Notebook on a nanobody against a DUF4145 domain-containing protein

The target was a DUF4145 domain-containing protein from Arsenophonus apicola; the sequence may be one domain of it.

Target sequence: MTLPTEDMPEDVKVNYLEAASIYKKSPRGAAVLLRLALQKLCKHLGGDGDNINDDLKKLADKDILSKTLVKVADTIRITGNNAIHPGIIDDRDVDDIAIKLFDFLNIIVRQAITEPKEIKSLYDSK

Starting nanobody, the first parent: QVQLVESGGGLVQVGGSLRLSCVVSGSTFEASIVGWYRQAPGKRREMVADILTDEFIKYAGSVKGRFTISRDNAKKTSYLQMNNVKPEDTGVYYCRLSYRTSYWGQGTQVTVSS

Co-folded model of the target and the binder:
Amino acid sequence: MTLPTEDMPEDVKVNYLEAASIYKKSPRGAAVLLRLALQKLCKHLGGDGDNINDDLKKLADKDILSKTLVKVADTIRITGNNAIHPGIIDDRDVDDIAIKLFDFLNIIVRQAITEPKEIKSLYDSK
Amino acid sequence: QVQLVESGGGLVQVGGSLRLSCVVSGSTFEASIVGWYRQAPGKRREMVADILTDEFIKYAGSVKGRFTISRDNAKKTSYLQMNNVKPEDTGVYYCRLSYRTSYWGQGTQVTVSS
């Protein structure tokens, strides 16, 4: 299981860590916390903070996230018409979604925060 | 006021073993990532291992299979078991506690000799 990357914003990281701490006993609870973490991360990056699907698309339109990453969110059922909602679906499906949400959060942070910082650092070091 | 106290550093022969301990006070230890970092002379501090739970553990590639991180939440203590040590493992080892912010210990010296 993946630990949060160093560039994860503090309020996002706290929800990530809480989700990780309860995951084994409550995959549904972890998934709820991870969706909250994702919502906060989208807002941090310039989203509205109301709808994850709309925020991810908005961030991709601004070239903050790749359009491929938005498609991945739909494909792994975090968003889109096939999204799994933790309170309604079989625990095995929720467990899989929670695992993917841990990874997805770190990928967003890397793409939207870490990579831009690395590029800027490379430019400034010359 | 959070305090981290490392112990167990010292001189160890190549191929030998050493166990580092970090005792934490003044925090909610269970909710935090506990880690070990190291710094060799003239190099940047690097991650060695991080643990939150037995399912959330990360190792640096250079130590995987040789080092094992663990934690005992009842004792608010983290351990780094260093086996089959190499000269490149020489450095100051720091305990890190991370939640919203990071706290660091003072460090303990590990010296690997032939």
């Amino acid at each position: 299981m993946t630990l949060p990357t160093e560039d994860m914003p503090e309020d996002v990281k706290v929800n990530y860590l809480e989700a990780a701490s309860i995951y084994k006993k409550s995959p549904r609870g972890a998934a709820v916390l991870l969706r909250l973490a994702l919502q906060k991360l989208c807002k941090h990056l310039g989203g509205d903070g109301d709808n994850i699907n709309d925020d991810l698309k908005k961030l991709a339109d601004k070239d903050i996230l790749s359009k491929t990453l938005v498609k991945v969110a739909d494909t792994i059922r975090i968003t889109g018409n096939n999204a799994i909602h933790p309170g309604i679906i079989d625990d095995r499906d929720v467990d899989d979604i929670a695992i993917k949400l841990f990874d997805f959060l770190n990928i967003i942070v890397r793409q939207a925060i870490t990579e831009p910082k690395e590029i800027k650092s490379l430019y400034d070091s010359k | 006021q959070v305090q981290l106290v490392e112990s167990g550093g010292g001189l160890v022969q190549v191929g030998g073993s050493l166990r580092l301990s970090c005792v934490v006070s003044g925090s909610t230890f269970e909710a935090s990532i506990v880690g070990w970092y190291r710094q060799a002379p003239g190099k940047r501090r690097e991650m060695v291992a991080d643990i939150l739970t037995d399912e959330f553990i990360k190792y640096a590639g250079s130590v995987k299979g040789r080092f094992t991180i663990s934690r005992d939440n009842a004792k608010k203590t983290s351990y780094l078991q260093m086996n089959n040590v190499k000269p490149e493992d020489t450095g100051v080892y720091y305990c890190r506690l991370s939640y919203r912010t990071s706290y660091w210990g003072q460090g303990t010296q590990v010296t690997v000799s032939s």

Residues were numbered sequentially along each chain, so nanobody positions may differ from antibody schemes. The structures and binding outcomes below are all model output; none was measured.

Round 1 carried the mutation T101G. T101 sat in CDR3 of the nanobody, near the target's helix residue E10 but with hardly any contact. Relative to the parent, T101G seemed to disfavor complex formation with the target, by a plain margin in the prediction, so the parent stayed as it was. G101 now made a hydrogen bond to E10 through its backbone, but nearby Y99 lost its packing on the target's V14 and L17. Glycine has no side chain and is unusually flexible, so the loop may have shifted, costing more greasy contact than the new bond repaid.

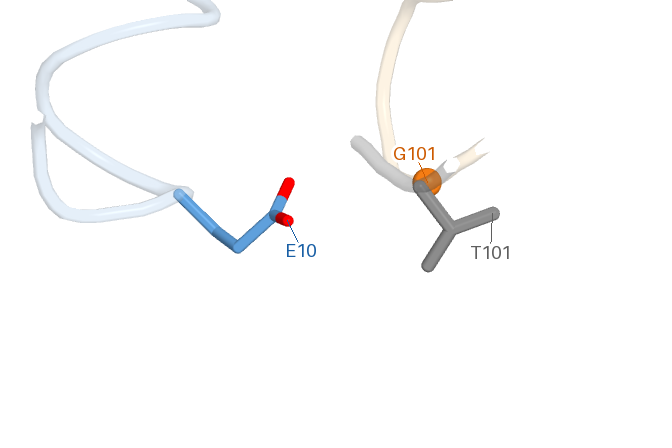
Close-up of T101G beside target residue E10, with the old side chain in gray, the new one in orange and the target in blue. Throughout, dashed lines are the polar contacts of just the one model drawn; the description keeps to bonds found in a majority of the models.

Round 2 carried S98E, also in CDR3. In the parent, the side chain of S98 formed a hydrogen bond with K13, a lysine on a target helix. Against the target, S98E was predicted to make for a far worse binder, and it was dropped. The model gave no dependable placement for the complex, so no new contacts could be read. An acid facing a lysine should be attractive on charge alone, so charge does not explain the loss. Glutamate is much larger than serine, and crowding is the likelier cause.

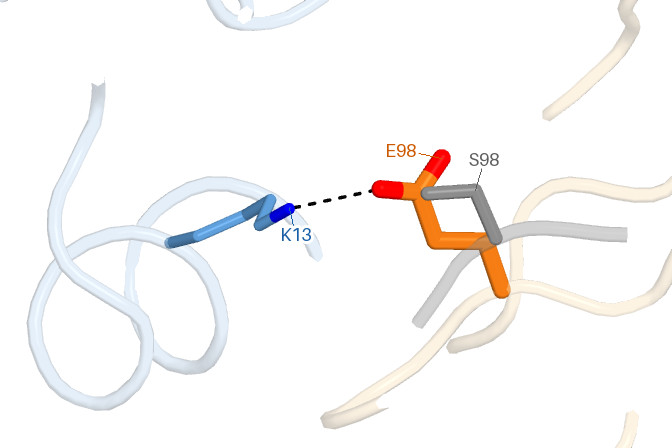
Close-up of S98E with target residue K13.

Round 3 combined two mutations, E55Q/S98K. E55, in CDR2, held M1 at the start of the target through a hydrogen bond between the two backbones; S98 had its side-chain hydrogen bond to K13. When E55Q/S98K was applied, predicted contact with the target weakened greatly, and the parent was kept. The complex again had no reliable modelled arrangement. Lysine at 98 would bring a positive charge towards the positive K13, besides being larger than serine, which may have hurt. The share owed to E55Q could not be separated.

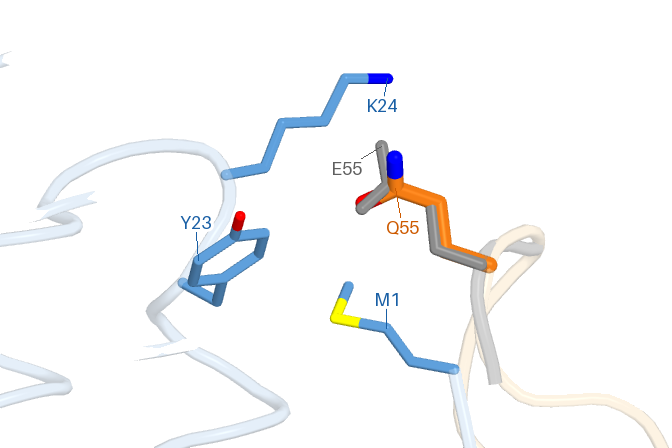
Close-up of E55Q with target residues M1, Y23 and K24.

Round 4 combined D50V/I57M, both in CDR2. D50 lay close to the target's L3 and I57 close to M1, each with only marginal contact. Relative to the parent, D50V/I57M greatly weakened the predicted association with the target, and neither mutation was carried forward. No trustworthy pose came back. Such slight contacts do not account for so large a loss, and the pair leaves open which change was responsible.

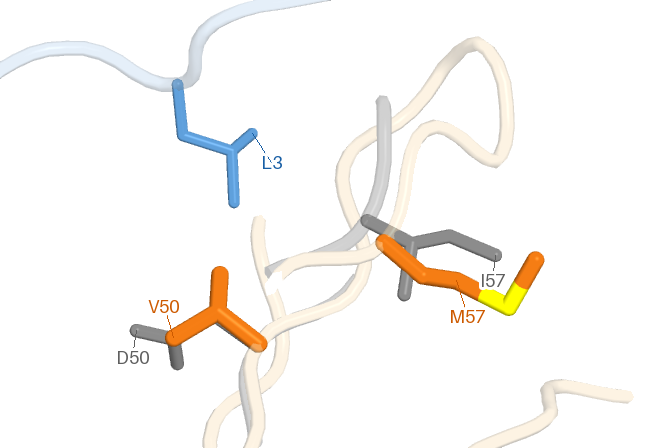
Close-up of D50V/I57M, laid onto the earlier design's pose, with target residue L3.

Round 5 combined F56W/Y99L. F56, in CDR2, was buried among M1, T2, L3, A20 and F102 of the target. Y99, in CDR3, packed against V14 and L17 and made a backbone hydrogen bond to K13. Relative to the parent, F56W/Y99L seemed to disfavor complex formation strongly in the model, and the parent stood. The prediction did not settle on one way of docking. Tryptophan is bulkier than phenylalanine, and leucine lacks the aromatic ring of tyrosine; either change could have disturbed the greasy contacts, but the round did not tell them apart.

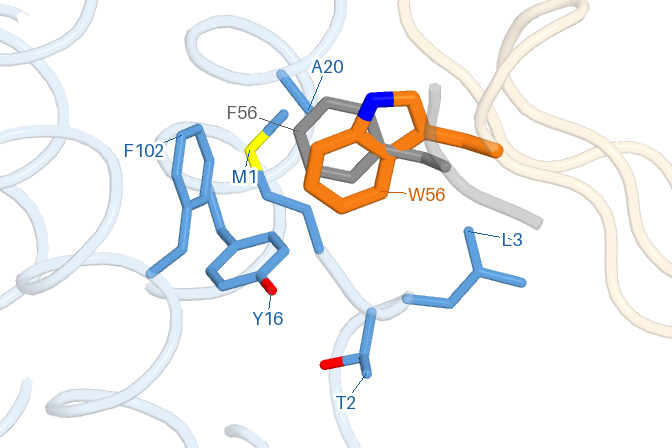
Close-up of F56W with target residues M1, T2, L3, Y16, A20 and F102.

Round 6 combined F56M/R96T. F56 had the same set of hydrophobic neighbors as before. R96, in CDR3, formed a salt bridge with the target's E6, while its positive charge also lay near that of K13. Against the target, F56M/R96T was expected to make for a far worse binder, and both mutations were set aside. The docked arrangement was lost in the model. Threonine carries no charge and so cannot keep a salt bridge, which may explain part of the drop; the contribution of methionine remained unknown.

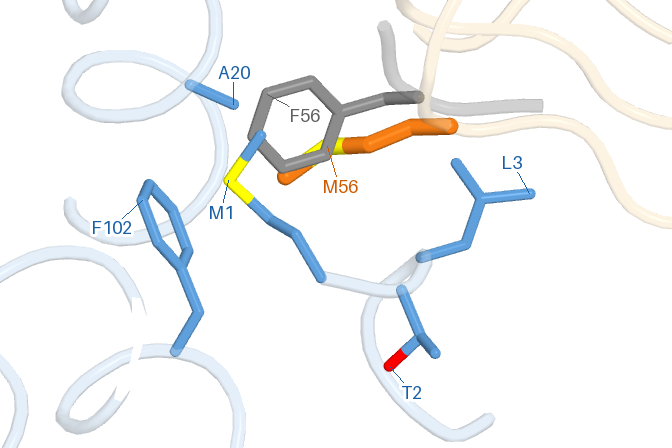
Close-up of F56M with target residues M1, T2, L3, A20 and F102.

Round 7 carried L52F alone. L52, in CDR2, packed on L17 and A20, which lie on a target helix. When L52F was applied, contact with the target was predicted to weaken greatly, and leucine was kept. No usable pose was returned. Both side chains are hydrophobic, so loss of greasiness is not the problem. The phenylalanine ring is larger and flat, and probably fitted poorly in the space that leucine had filled.

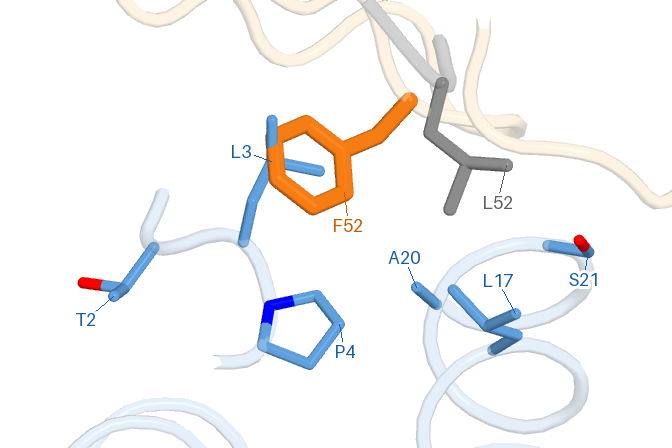
Close-up of L52F, laid onto the earlier design's pose, with target residues T2, L3, P4, L17, A20 and S21.

Round 8 carried S98W alone. This was the CDR3 serine whose side chain was hydrogen-bonded to K13. Relative to the parent, S98W greatly weakened the modelled association with the target, and serine stayed in place. The complex could not be placed with any assurance. Tryptophan is the largest side chain and serine one of the smallest, so crowding is again a reasonable inference, as it was for glutamate at this position.

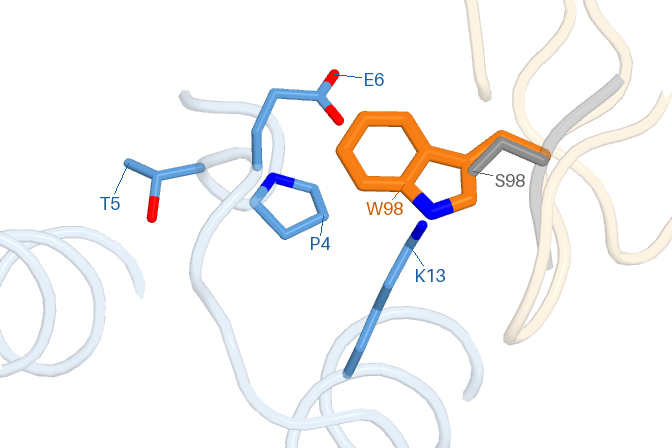
Close-up of S98W, laid onto the earlier design's pose, with target residues P4, T5, E6 and K13.

Round 9 combined F56V/I57A. F56 was packed against M1, T2, L3, A20 and F102, while its neighbor I57 only just reached M1. Relative to the parent, F56V/I57A seemed strongly to disfavor complex formation in the prediction, and the parent was unchanged. The model found no stable docking. Both replacements are smaller than the originals, and valine has no aromatic ring, so the hydrophobic pocket was probably left underfilled. The two effects were not isolated.

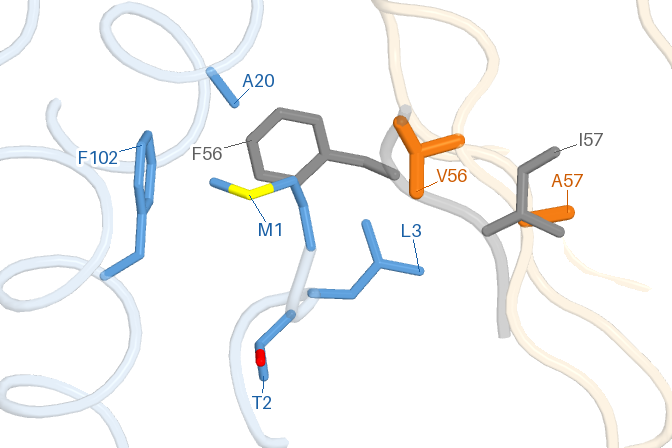
Close-up of F56V/I57A, laid onto the earlier design's pose, with target residues M1, T2, L3, A20 and F102.

Round 10 carried R96N alone. R96 held the target's E6 by a salt bridge, with K13 also nearby. Against the target, R96N was predicted to make for a far worse binder, so arginine was retained. The pose was no longer dependable. Asparagine is polar but shorter and uncharged, so it cannot form the salt bridge. With no other mutation present, this loss points to arginine itself as important in the model.

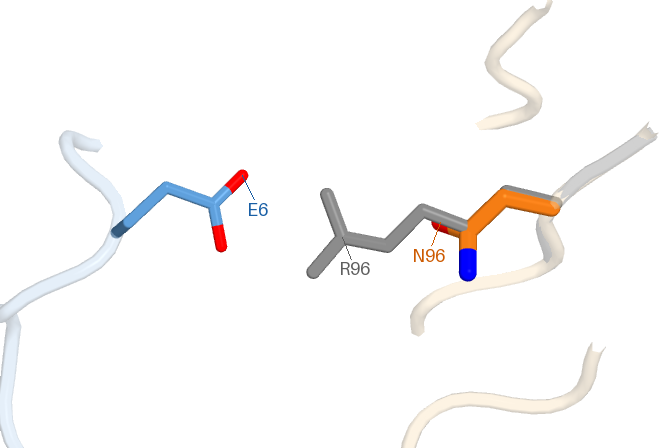
Close-up of R96N, laid onto the earlier design's pose, with target residue E6.

Round 11 combined I33Y/K58Y. I33, in CDR1, packed on the target's L3, P4 and L17; K58, in CDR2, came near L3 without much contact. When I33Y/K58Y was applied, contact with the target was expected to weaken greatly, and neither tyrosine was carried forward. The prediction gave no firm placement. Tyrosine is larger than isoleucine and has a polar hydroxyl, which may not have suited the hydrophobic surroundings of I33, though K58Y could also have contributed.

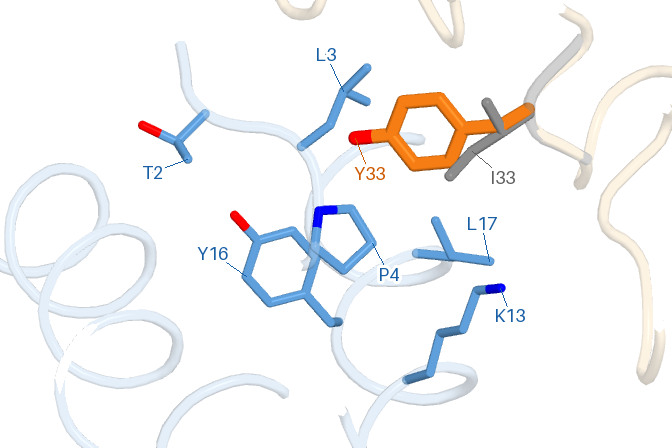
Close-up of I33Y, laid onto the earlier design's pose, with target residues T2, L3, P4, K13, Y16 and L17.

Round 12 carried R100K. R100, in CDR3, lay against the target's V14. Relative to the parent, R100K left the predicted association with the target about the same, and the parent kept its arginine. K100 packed on V14 just as R100 had. Both side chains are long and positively charged, with a greasy stem, which probably made the exchange easy here.

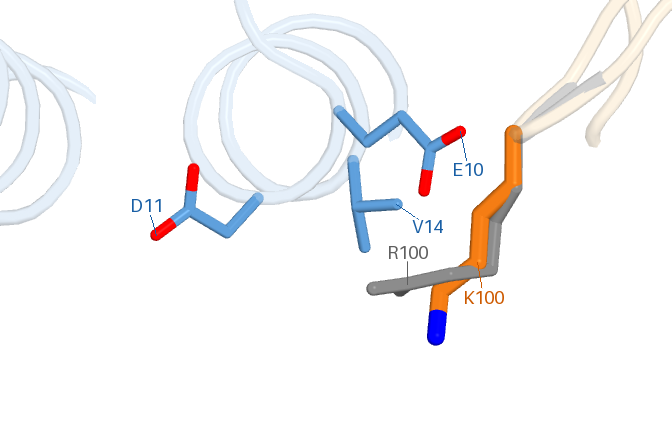
Close-up of R100K with target residues E10, D11 and V14.

Round 13 carried R96K. As before, R96 was salt-bridged to the target's E6 with K13 close by. Relative to the parent, R96K seemed strongly to disfavor complex formation in the model, and arginine was kept. The complex lost its reliable pose. Lysine has the same charge, so charge alone was evidently not enough. Arginine's larger, flatter head group spreads that charge more widely, and this may be what the site needed.

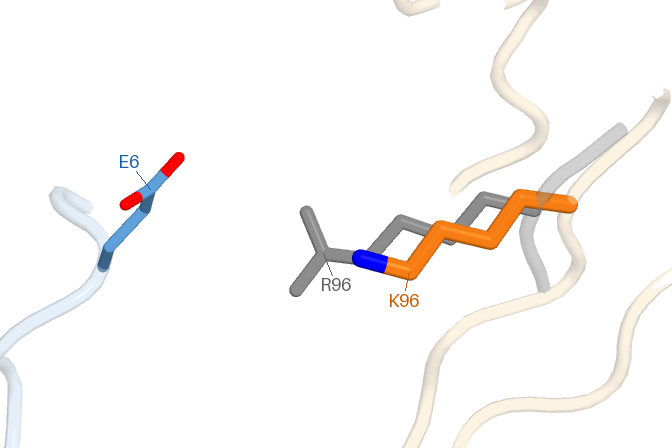
Close-up of R96K with target residue E6.

Round 14 combined D50V/S98W. D50 was close to L3 but scarcely in contact; S98 had its side-chain hydrogen bond to K13. Against the target, D50V/S98W was expected to make for a far worse binder, and the parent remained the starting nanobody. There was again no settled arrangement to read. S98W had given the same large loss alone, so it could be sufficient to explain this one, and the round added little about D50V.

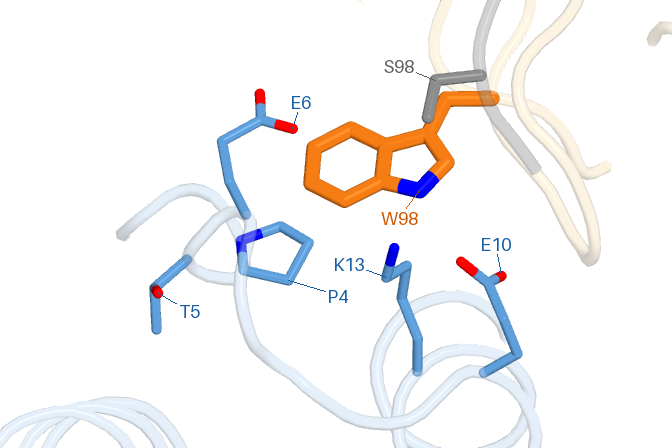
Close-up of S98W with target residues P4, T5, E6, E10 and K13.

Round 15 carried A31P. A31, in CDR1, was near L17 on a target helix but made little contact. When A31P was applied, contact with the target was predicted to strengthen, by a plain margin, and P31 became part of the new parent. P31 now packed on the neighboring helix residue E18. Proline is larger than alanine and more rigid, so it may have offered more surface while holding the loop steadier.

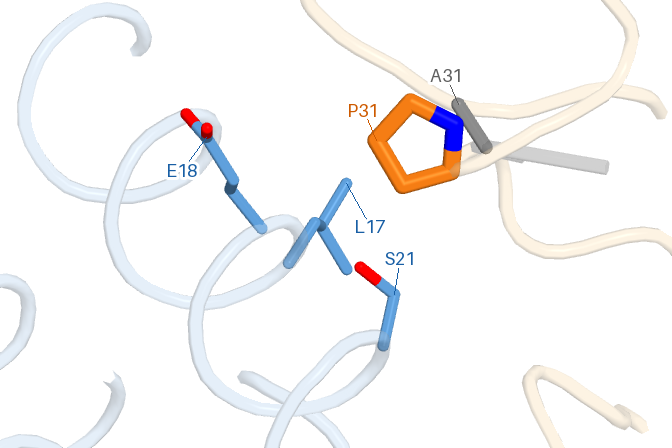
Close-up of A31P with target residues L17, E18 and S21.

Round 16, built on the parent with P31, combined F56W/T101Y. F56 still packed on M1, T2, L3, A20 and F102, and T101 sat near E10 with little contact. Relative to the parent, F56W/T101Y greatly weakened the predicted association with the target, and neither mutation was kept. This time the contacts could be read. W56 touched the same residues as F56, Y101 packed on E10, and Y99 gained a hydrogen bond to E18. However, E55 lost its backbone bond to M1. The bulk of the two new rings may have pushed CDR2 away from M1, but the contacts do not fully explain so large a drop.

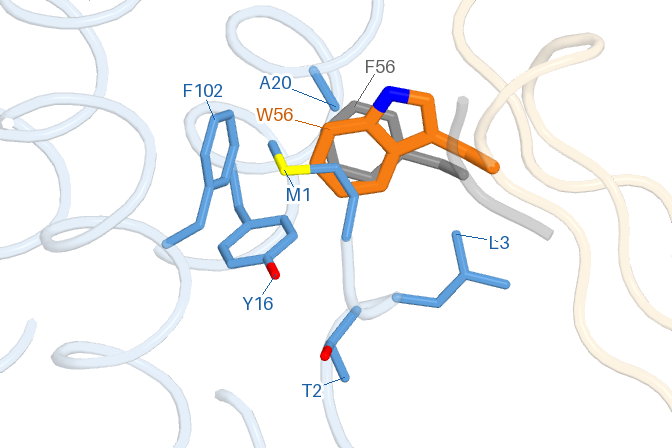
Close-up of F56W with target residues M1, T2, L3, Y16, A20 and F102.

Round 17, on the same parent, combined L52F/S98L. L52 packed on L17 and A20, and S98 was hydrogen-bonded to K13. Relative to the parent, L52F/S98L seemed strongly to disfavor complex formation in the prediction, and both were dropped. No dependable pose resulted. L52F had already failed alone on the earlier parent. Leucine at 98 is larger than serine and cannot make a side-chain hydrogen bond, so it may have added to the harm.

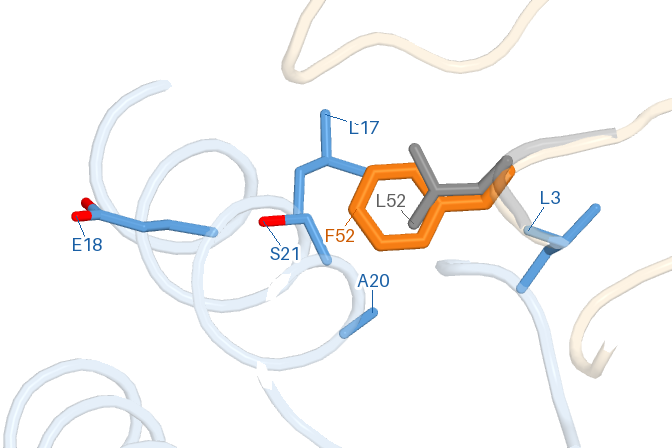
Close-up of L52F, laid onto the earlier design's pose, with target residues L3, L17, E18, A20 and S21.

Round 18, again on the parent with P31, combined L52I/T101G. L52 packed on L17 and A20; T101 made only faint contact with E10. Against the target, L52I/T101G was predicted to make for a better binder, by a plain margin, and both mutations were carried forward. I52 packed on L3 as well as L17 and A20, and G101 made a backbone hydrogen bond to E10. D50 gained packing on L3 and F56 on Y23, while I33 lost L3 and F56 lost T2 and L3. Isoleucine is as greasy as leucine but branches nearer the backbone, which may have suited this spot. T101G alone had looked worse on the earlier parent, so L52I may have carried the gain, but it was never tested by itself.

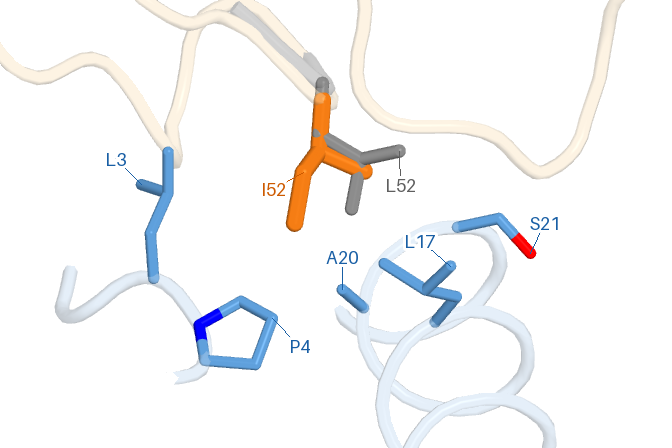
Close-up of L52I with target residues L3, P4, L17, A20 and S21.

The best design overall was therefore the starting nanobody with A31P/L52I/T101G, predicted to bind far better than the start.

Final nanobody: QVQLVESGGGLVQVGGSLRLSCVVSGSTFEPSIVGWYRQAPGKRREMVADIITDEFIKYAGSVKGRFTISRDNAKKTSYLQMNNVKPEDTGVYYCRLSYRGSYWGQGTQVTVSS

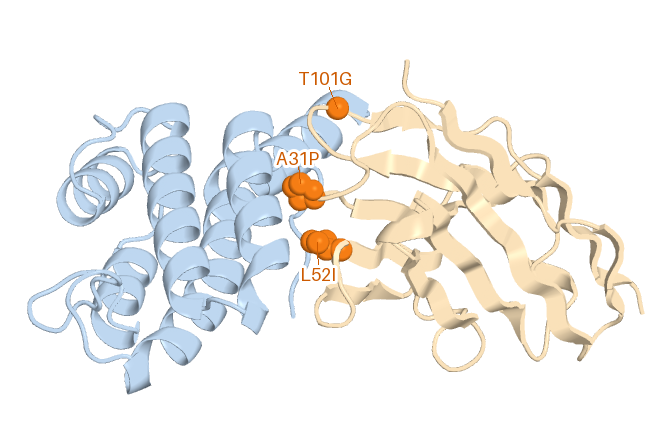
The whole final complex, with the target in pale blue, the nanobody in pale orange and the side chains that differ from the start as orange spheres.

Taken together, the predictions favored a nanobody that laid a hydrophobic surface against the target's first residues and the helix carrying V14, L17 and A20, with a charged anchor at E6. Position 52 wanted a compact aliphatic side chain: isoleucine was in the best design, and phenylalanine failed even alone. Position 96 wanted arginine, since neither asparagine nor lysine could replace it. Position 98 favored small serine; glutamate and tryptophan each failed alone, although the serine's bond to K13 was not seen in the final model. Position 31 gained from proline, and position 100 accepted arginine or lysine against V14.

Other lessons were less certain. Phenylalanine at 56 was the safest choice, filling a pocket that included M1, A20 and F102, but its replacements were always tested with other mutations. The same doubt applied to isoleucine at 33, tyrosine at 99, and D50 and E55 in CDR2. Glycine at 101 looked worse alone but was part of the best design beside P31 and I52, so its value may depend on its surroundings. What the predictions most clearly advised against was bulk at 98, an aromatic ring at 52 and any tested substitute for R96.